The starting design is a nanobody set against the 50S ribosomal protein L29 from Acidobacteriota.

Target sequence: MAFMGGSAYAMANSLTDGYILPSPVNLKRLTTEELRELQFEVEKLLRDLRGIIPDQADSLALQKRNQRLMRLQQALSVIASFASLRARGRA

Starting nanobody: QVQLQESGGGLVQAGGSLRLSCAASGSVSSYPKVTWYRQAPGKQREWVATMFTVGGTMYASSVEGRFTLSRDNAKNTVYLQMNSLKPEDTAVYYCNLKEGDVQYWGQGTQVTVSS

Co-folded model of the target and the binder:
């Protein structure tokens, strides 16, 4: 129950919008189960965003989508790295 | 198994408002992804807005600031509030509900904005 925003989904949304950054400090608060829950929600949002296809001429919508995709991909990378370190007893 | 019923379309003057509804019945999860599309005669279908599970939304630039998604979970209904309507918004509006890999479509509702 250490999720920023009160739930895994709310934390994933904040990561998507750039309101928070993934960091060892924020992830350290999560239990192993909570970390997997966050990873699931980030992966779900990533899939949802990839399924949105703005009009080709809608450069602003494309930019917003791509920024969110980039943030989620970075968050997933950090979460996976942190989970790996924890599993080996190093985090 | 899931049936979608769209409603709320009609004829409205430019500057006016309409609220579209996409009501889901059957075996639907509490928070499915719901997307609105529109298609004007002779044009390709255009993405309008998406409501993700719980709380997340995204809008096409042509409608951002004028259209607002909301959800009534007790009624399994997603609304598209359309304000400051323009003749360019004239189209058949379709809602799409996605659960996992399965998609459901409504029959569409006509929106006509006169100048």
């Amino acid at each position: 129950m250490a999720f920023m925003g009160g739930s895994a989904y709310a934390m994933a949304n904040s990561l998507t919008d750039g309101y928070i950054l993934p960091s060892p400090v924020n992830l350290k608060r999560l239990t192993t189960e909570e970390l997997r829950e966050l990873q699931f929600e980030v992966e779900k949002l990533l899939r949802d965003l990839r399924g949105i296809i703005p009009d080709q001429a809608d450069s602003l919508a494309l930019q917003k989508r791509n920024q969110r995709l980039m943030r989620l991909q970075q968050a997933l990378s950090v979460i996976a790295s942190f989970a790996s370190l924890r599993a080996r007893g190093r985090a | 198994q899931v049936q979608l019923q769209e409603s709320g379309g009609g004829l409205v003057q430019a500057g006016g408002s309409l609220r579209l509804s996409c009501a889901a019945s059957g075996s639907v999860s509490s928070y499915p992804k719901v997307t609105w599309y529109r298609q004007a005669p002779g044009k390709q279908r255009e993405w309008v807005a998406t409501m993700f599970t719980v709380g997340g939304t995204m809008y096409a630039s042509s409608v951002e600031g004028r259209f607002t998604l909301s959800r009534d979970n007790a009624k399994n209904t997603v609304y598209l509030q359309m304000n400051s309507l323009k003749p360019e918004d004239t189209a058949v509006y379709y809602c799409n509900l996605k659960e996992g890999d399965v998609q459901y479509w409504g029959q569409g509702t006509q929106v006509t904005v006169s100048s």

Each chain is numbered sequentially, without an antibody numbering scheme. All structures here, and all verdicts on binding, come from computation rather than measurement.

The binder leans mostly on CDR2. Its F52 lies against the target's D48, L49 and I52, its V54 meets Y9, and its M58 reaches I52, A61, K64 and R65. From the framework, W47 covers the target's I52 and P54, S61 hydrogen-bonds to D58, and E64 forms a salt bridge with K64. Edits always name binder residues, and each mutant is compared with the parent sequence, the best design up to that point.

What does T50R do, given that this CDR2 threonine rests against the target's I52?

Prediction: The mutant is less likely to bind, by the model, and is set aside. It has no dependable placement on the target. A long, charged arginine probably suits this hydrophobic contact poorly.

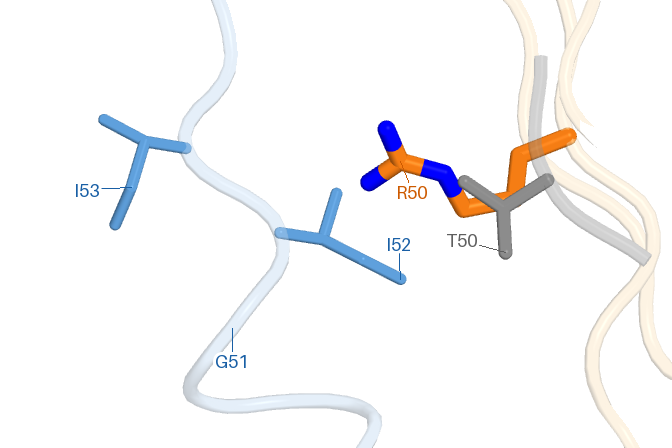
T50R near the target's G51, I52 and I53, with the old side chain gray, the new one orange and target residues blue. In every panel, a dashed line is a polar contact in that particular model; the description keeps to bonds found in a majority of the models.

How do Y31H and G56L fare together, when Y31 in CDR1 has no consistent contact and G56 in CDR2 only grazes the target's N13?

Prediction: The pair is expected to enhance affinity, and this mutant becomes the parent sequence. H31 lies against the target's Y9, while L56 reaches T16 and L45. Leucine plausibly fills space that glycine left empty, but neither edit can be credited alone.

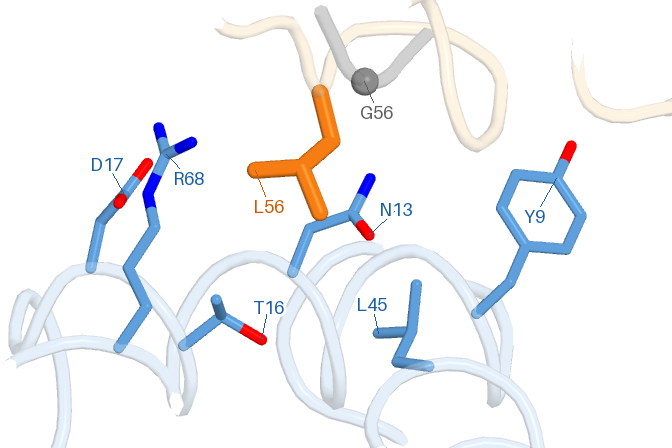
G56L among the target's Y9, N13, T16, D17, L45 and R68.

What follows from T53V, at a CDR2 residue that only brushes the target's N13, K44 and L45?

Prediction: The edit is predicted to be strongly deleterious and is dropped. No reliable complex emerges. Valine is nearly the shape of threonine, so the missing hydroxyl may matter, perhaps for the loop's conformation.

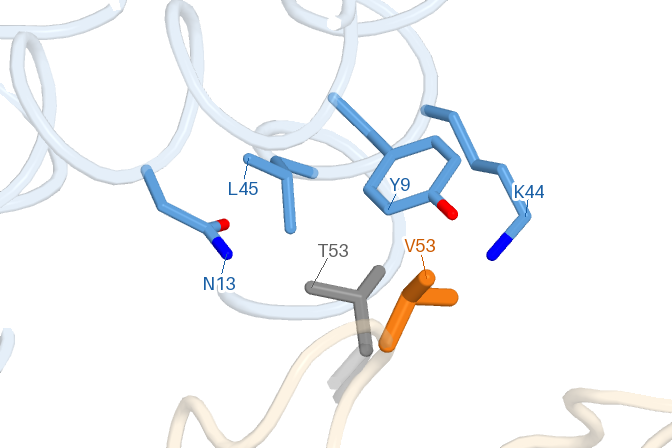
T53V with the target's Y9, N13, K44 and L45.

The neighbouring stretch of CDR2 includes T57, whose backbone hydrogen-bonds to the target's R68; what happens with T57I?

Prediction: The mutant comes out far behind in the prediction, with no trustworthy pose, and the parent sequence stands. Isoleucine has the same backbone, so that contact does not explain the loss.

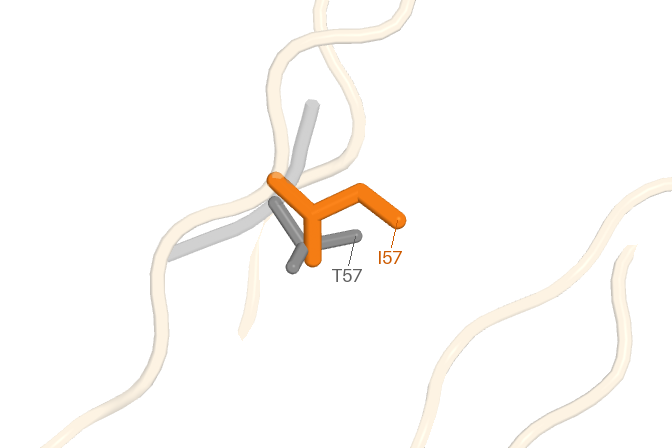
T57I, with no target residue close enough to draw.

H31 sits against the target's Y9, so what does H31F do to that pairing of rings?

Prediction: It is expected to reduce affinity sharply, and histidine stays. The binder's position becomes uncertain. Histidine's smaller, polar ring may suit this spot better than phenylalanine's.

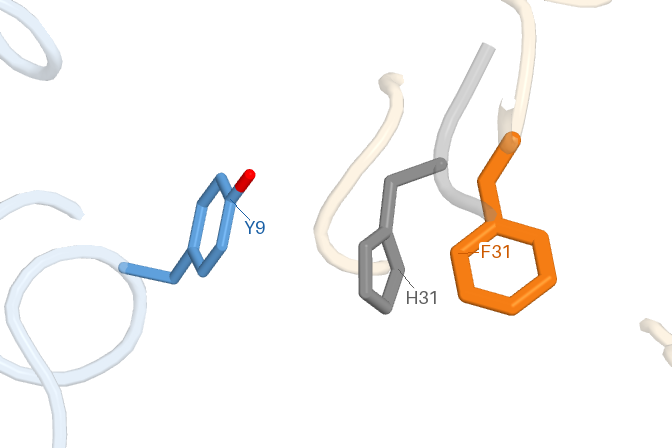
H31F beside the target's Y9.

What about T57E, which puts an acid at the residue whose backbone bonds to the target's R68?

Prediction: The edit is predicted to impair binding and is not kept. The backbone bond survives and the binder's T53 gains contact with K44, but glutamate forms no salt bridge. Since isoleucine also loses here, threonine may help shape the loop.

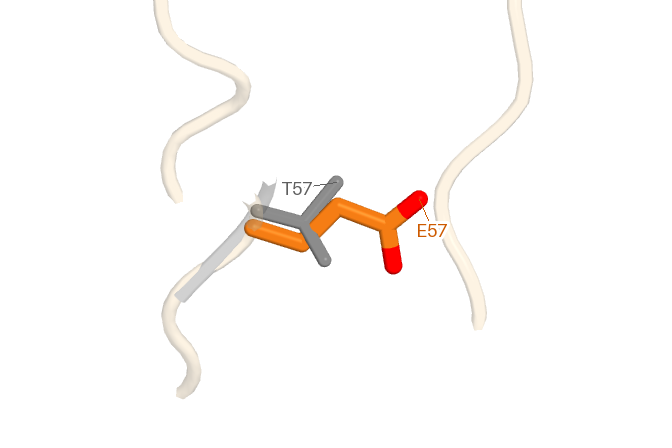
T57E, with no target residue within drawing range.

L56 touches the target's T16 and L45; how does L56Y compare?

Prediction: This mutant is much less likely to bind, by the model, so leucine remains. No convincing arrangement of the chains is found. A rigid ring may fit less readily than a branched aliphatic chain.

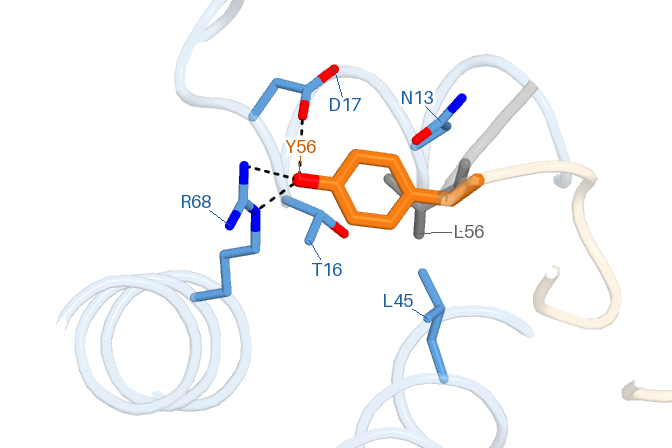
L56Y amid the target's N13, T16, D17, L45 and R68.

What comes of combining K33Y and T50N, where K33 in CDR1 touches the target's D48 and bonds to its backbone, and T50 meets I52?

Prediction: Together they are predicted to be highly deleterious, and neither is retained. The complex cannot be placed with confidence. Crowding near D48 or added polarity beside I52 could be responsible; the two cannot be separated.

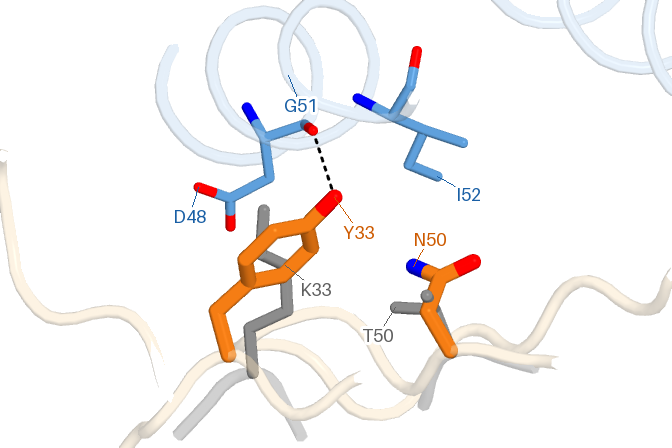
K33Y and T50N near the target's D48, G51 and I52.

How does L56W perform in place of the leucine lying against the target's T16 and L45?

Prediction: It comes out behind in the prediction and is discarded. Tryptophan touches T16, L49 and R68 and hydrogen-bonds to D17, and the binder's T53 meets K44. However, the backbone bonds from V54 to the target's N13 and from T57 to R68 disappear, suggesting that the large ring displaces the loop.

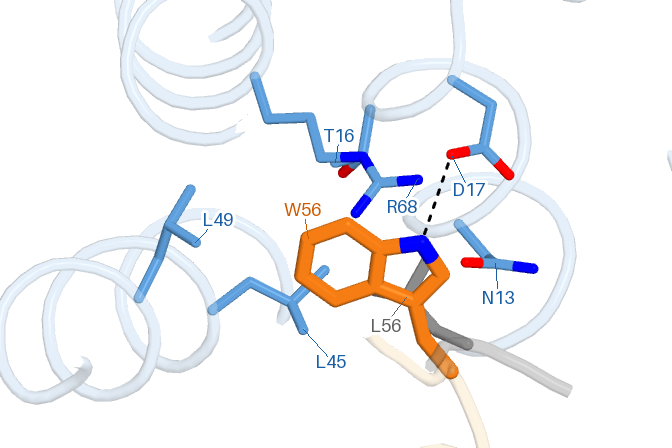
L56W with the target's N13, T16, D17, L45, L49 and R68.

What does K33T do, shortening the lysine that touches the target's D48 and bonds to its backbone?

Prediction: The edit is expected to enhance affinity greatly and enters the parent sequence. T33 stays against D48 and hydrogen-bonds to both it and K44. Elsewhere, the binder's H31 backbone bonds to K44, M58 reaches L49, and K98 in CDR3 forms a salt bridge with D48. The shorter, neutral side chain probably lets the surfaces settle together and leaves D48 available to K98.

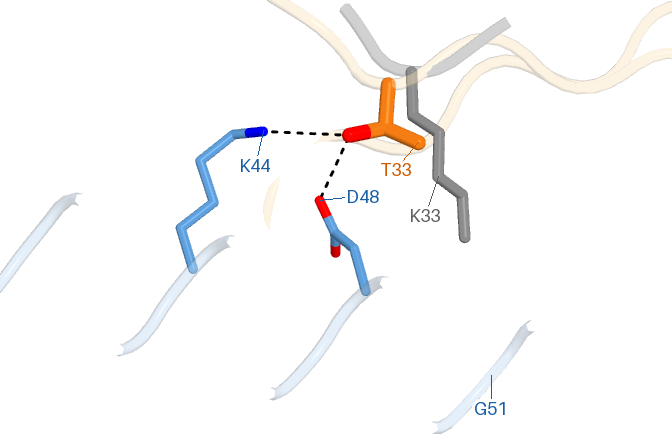
K33T by the target's K44, D48 and G51.

S30 in CDR1 only skims the target's Y9; what is the effect of S30K?

Prediction: The edit is predicted to be neutral, and the parent sequence is unchanged. Lysine finds no lasting partner and probably stays in solvent.

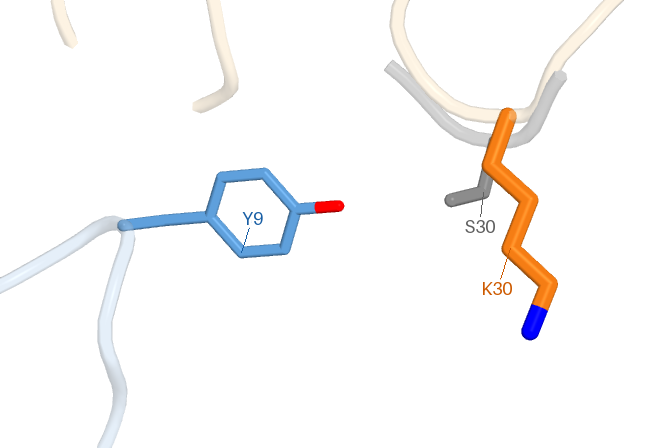
S30K near the target's Y9.

And what of S30G, which removes the side chain from that light contact with Y9?

Prediction: The mutant comes out about level in the prediction, and serine is kept. Glycine makes no regular contact either, so this position seems to contribute little.

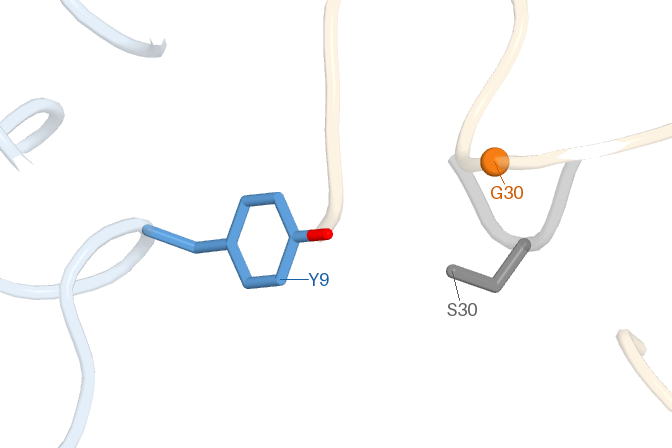
S30G near the target's Y9.

V54 in CDR2 bonds through its backbone to the target's N13; what changes with V54T?

Prediction: The edit is predicted to improve binding and is carried forward. T54 keeps the backbone bond, adds a side-chain bond to N13, and nestles against Y9 and L45. The binder's T53 meets K44 and L56 meets R68, although H31 and T33 lose their bonds to K44, and T33 its close packing with D48. Threonine likely helps by offering a hydroxyl while preserving valine's branched shape.

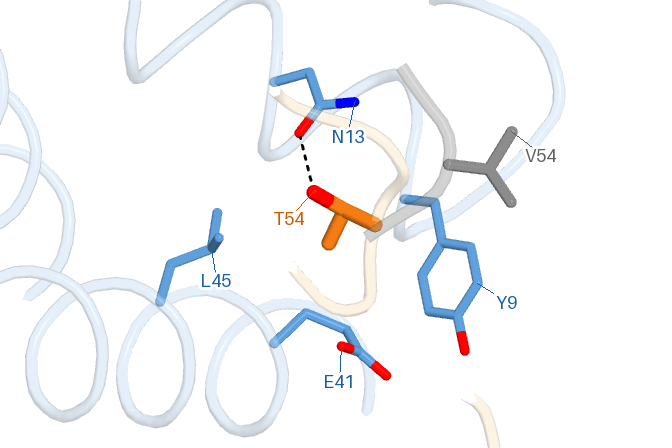
V54T with the target's Y9, N13, E41 and L45, the old binder laid onto the new pose.

How do T54S and L56H do together, when T54 engages the target's Y9, N13 and L45, and L56 touches N13, T16 and R68?

Prediction: The mutant is far less likely to bind, by the model, and is rejected. It yields no credible pose. Both edits give up nonpolar surface that may be needed, though either could dominate.

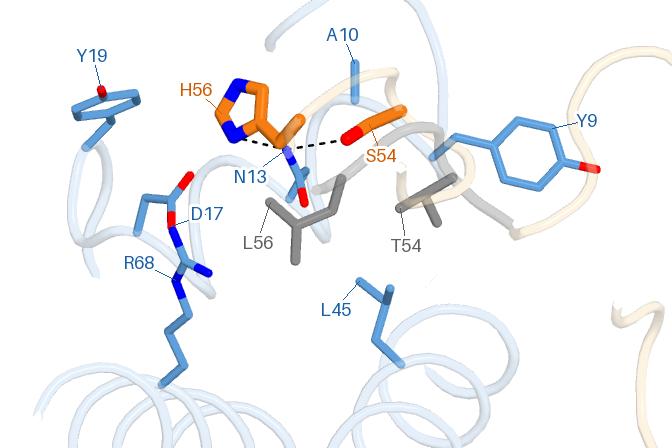
T54S and L56H among the target's Y9, A10, N13, D17, Y19, L45 and R68.

F52 spans the target's L45, D48, L49 and I52; what results from F52L?

Prediction: The edit is expected to reduce affinity, and phenylalanine stays. Leucine reaches only L45 and D48. The binder's T33 and K98 lose their links to D48, and its E46 sits near the like-charged D55. Leucine is probably too small for this patch.

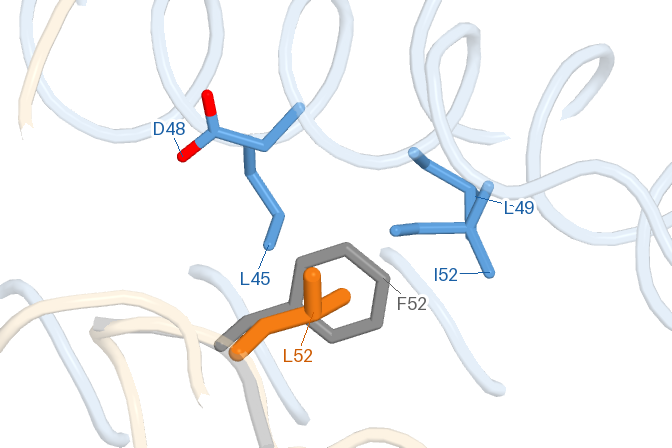
F52L against the target's L45, D48, L49 and I52.

What about F52W with Y59R, changing both the ring over L45, D48, L49 and I52 and a CDR2 tyrosine that scarcely meets the target's A61?

Prediction: The combination is predicted to be neutral and is not adopted. W52 covers the same residues and bonds to the backbone of D48, while R59 remains peripheral. The binder's W47 gains A61 and T53 trades K44 for Y9, but T33 loses its bond to D48, M58 loses L49, and E46 nears D55. Gains and losses may cancel.

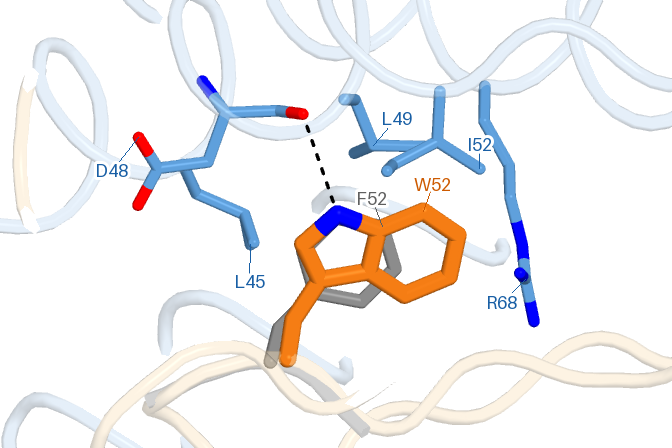
F52W with the target's L45, D48, L49, I52 and R68.

The best design overall carries Y31H, K33T, V54T and G56L, and comes out far ahead of the start in the prediction, with a confidently modelled interface.

Final nanobody: QVQLQESGGGLVQAGGSLRLSCAASGSVSSHPTVTWYRQAPGKQREWVATMFTTGLTMYASSVEGRFTLSRDNAKNTVYLQMNSLKPEDTAVYYCNLKEGDVQYWGQGTQVTVSS

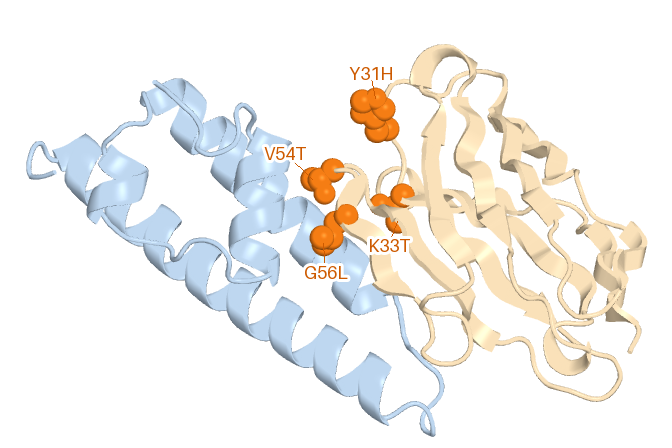
The final complex, target pale blue and binder pale orange, with side chains that differ from the start as orange spheres.

For this target, the predictions favor an aromatic ring at binder position 52 over L45, L49 and I52, supported by W47, T50 and M58. They favor small, polar threonine at 33 beside the target's D48, histidine at 31 beside Y9, threonine at 54 to bond with N13, and leucine at 56 against T16 and R68. Around this core, the binder's K98, D101 and E64 pair with the target's D48, R47 and K64, and S61 bonds to D58. Position 30 tolerates change. The predictions argue against arginine at 50, phenylalanine at 31, leucine at 52, aromatic rings at 56, and replacing the threonines at 53 and 57, however little their side chains seem to touch.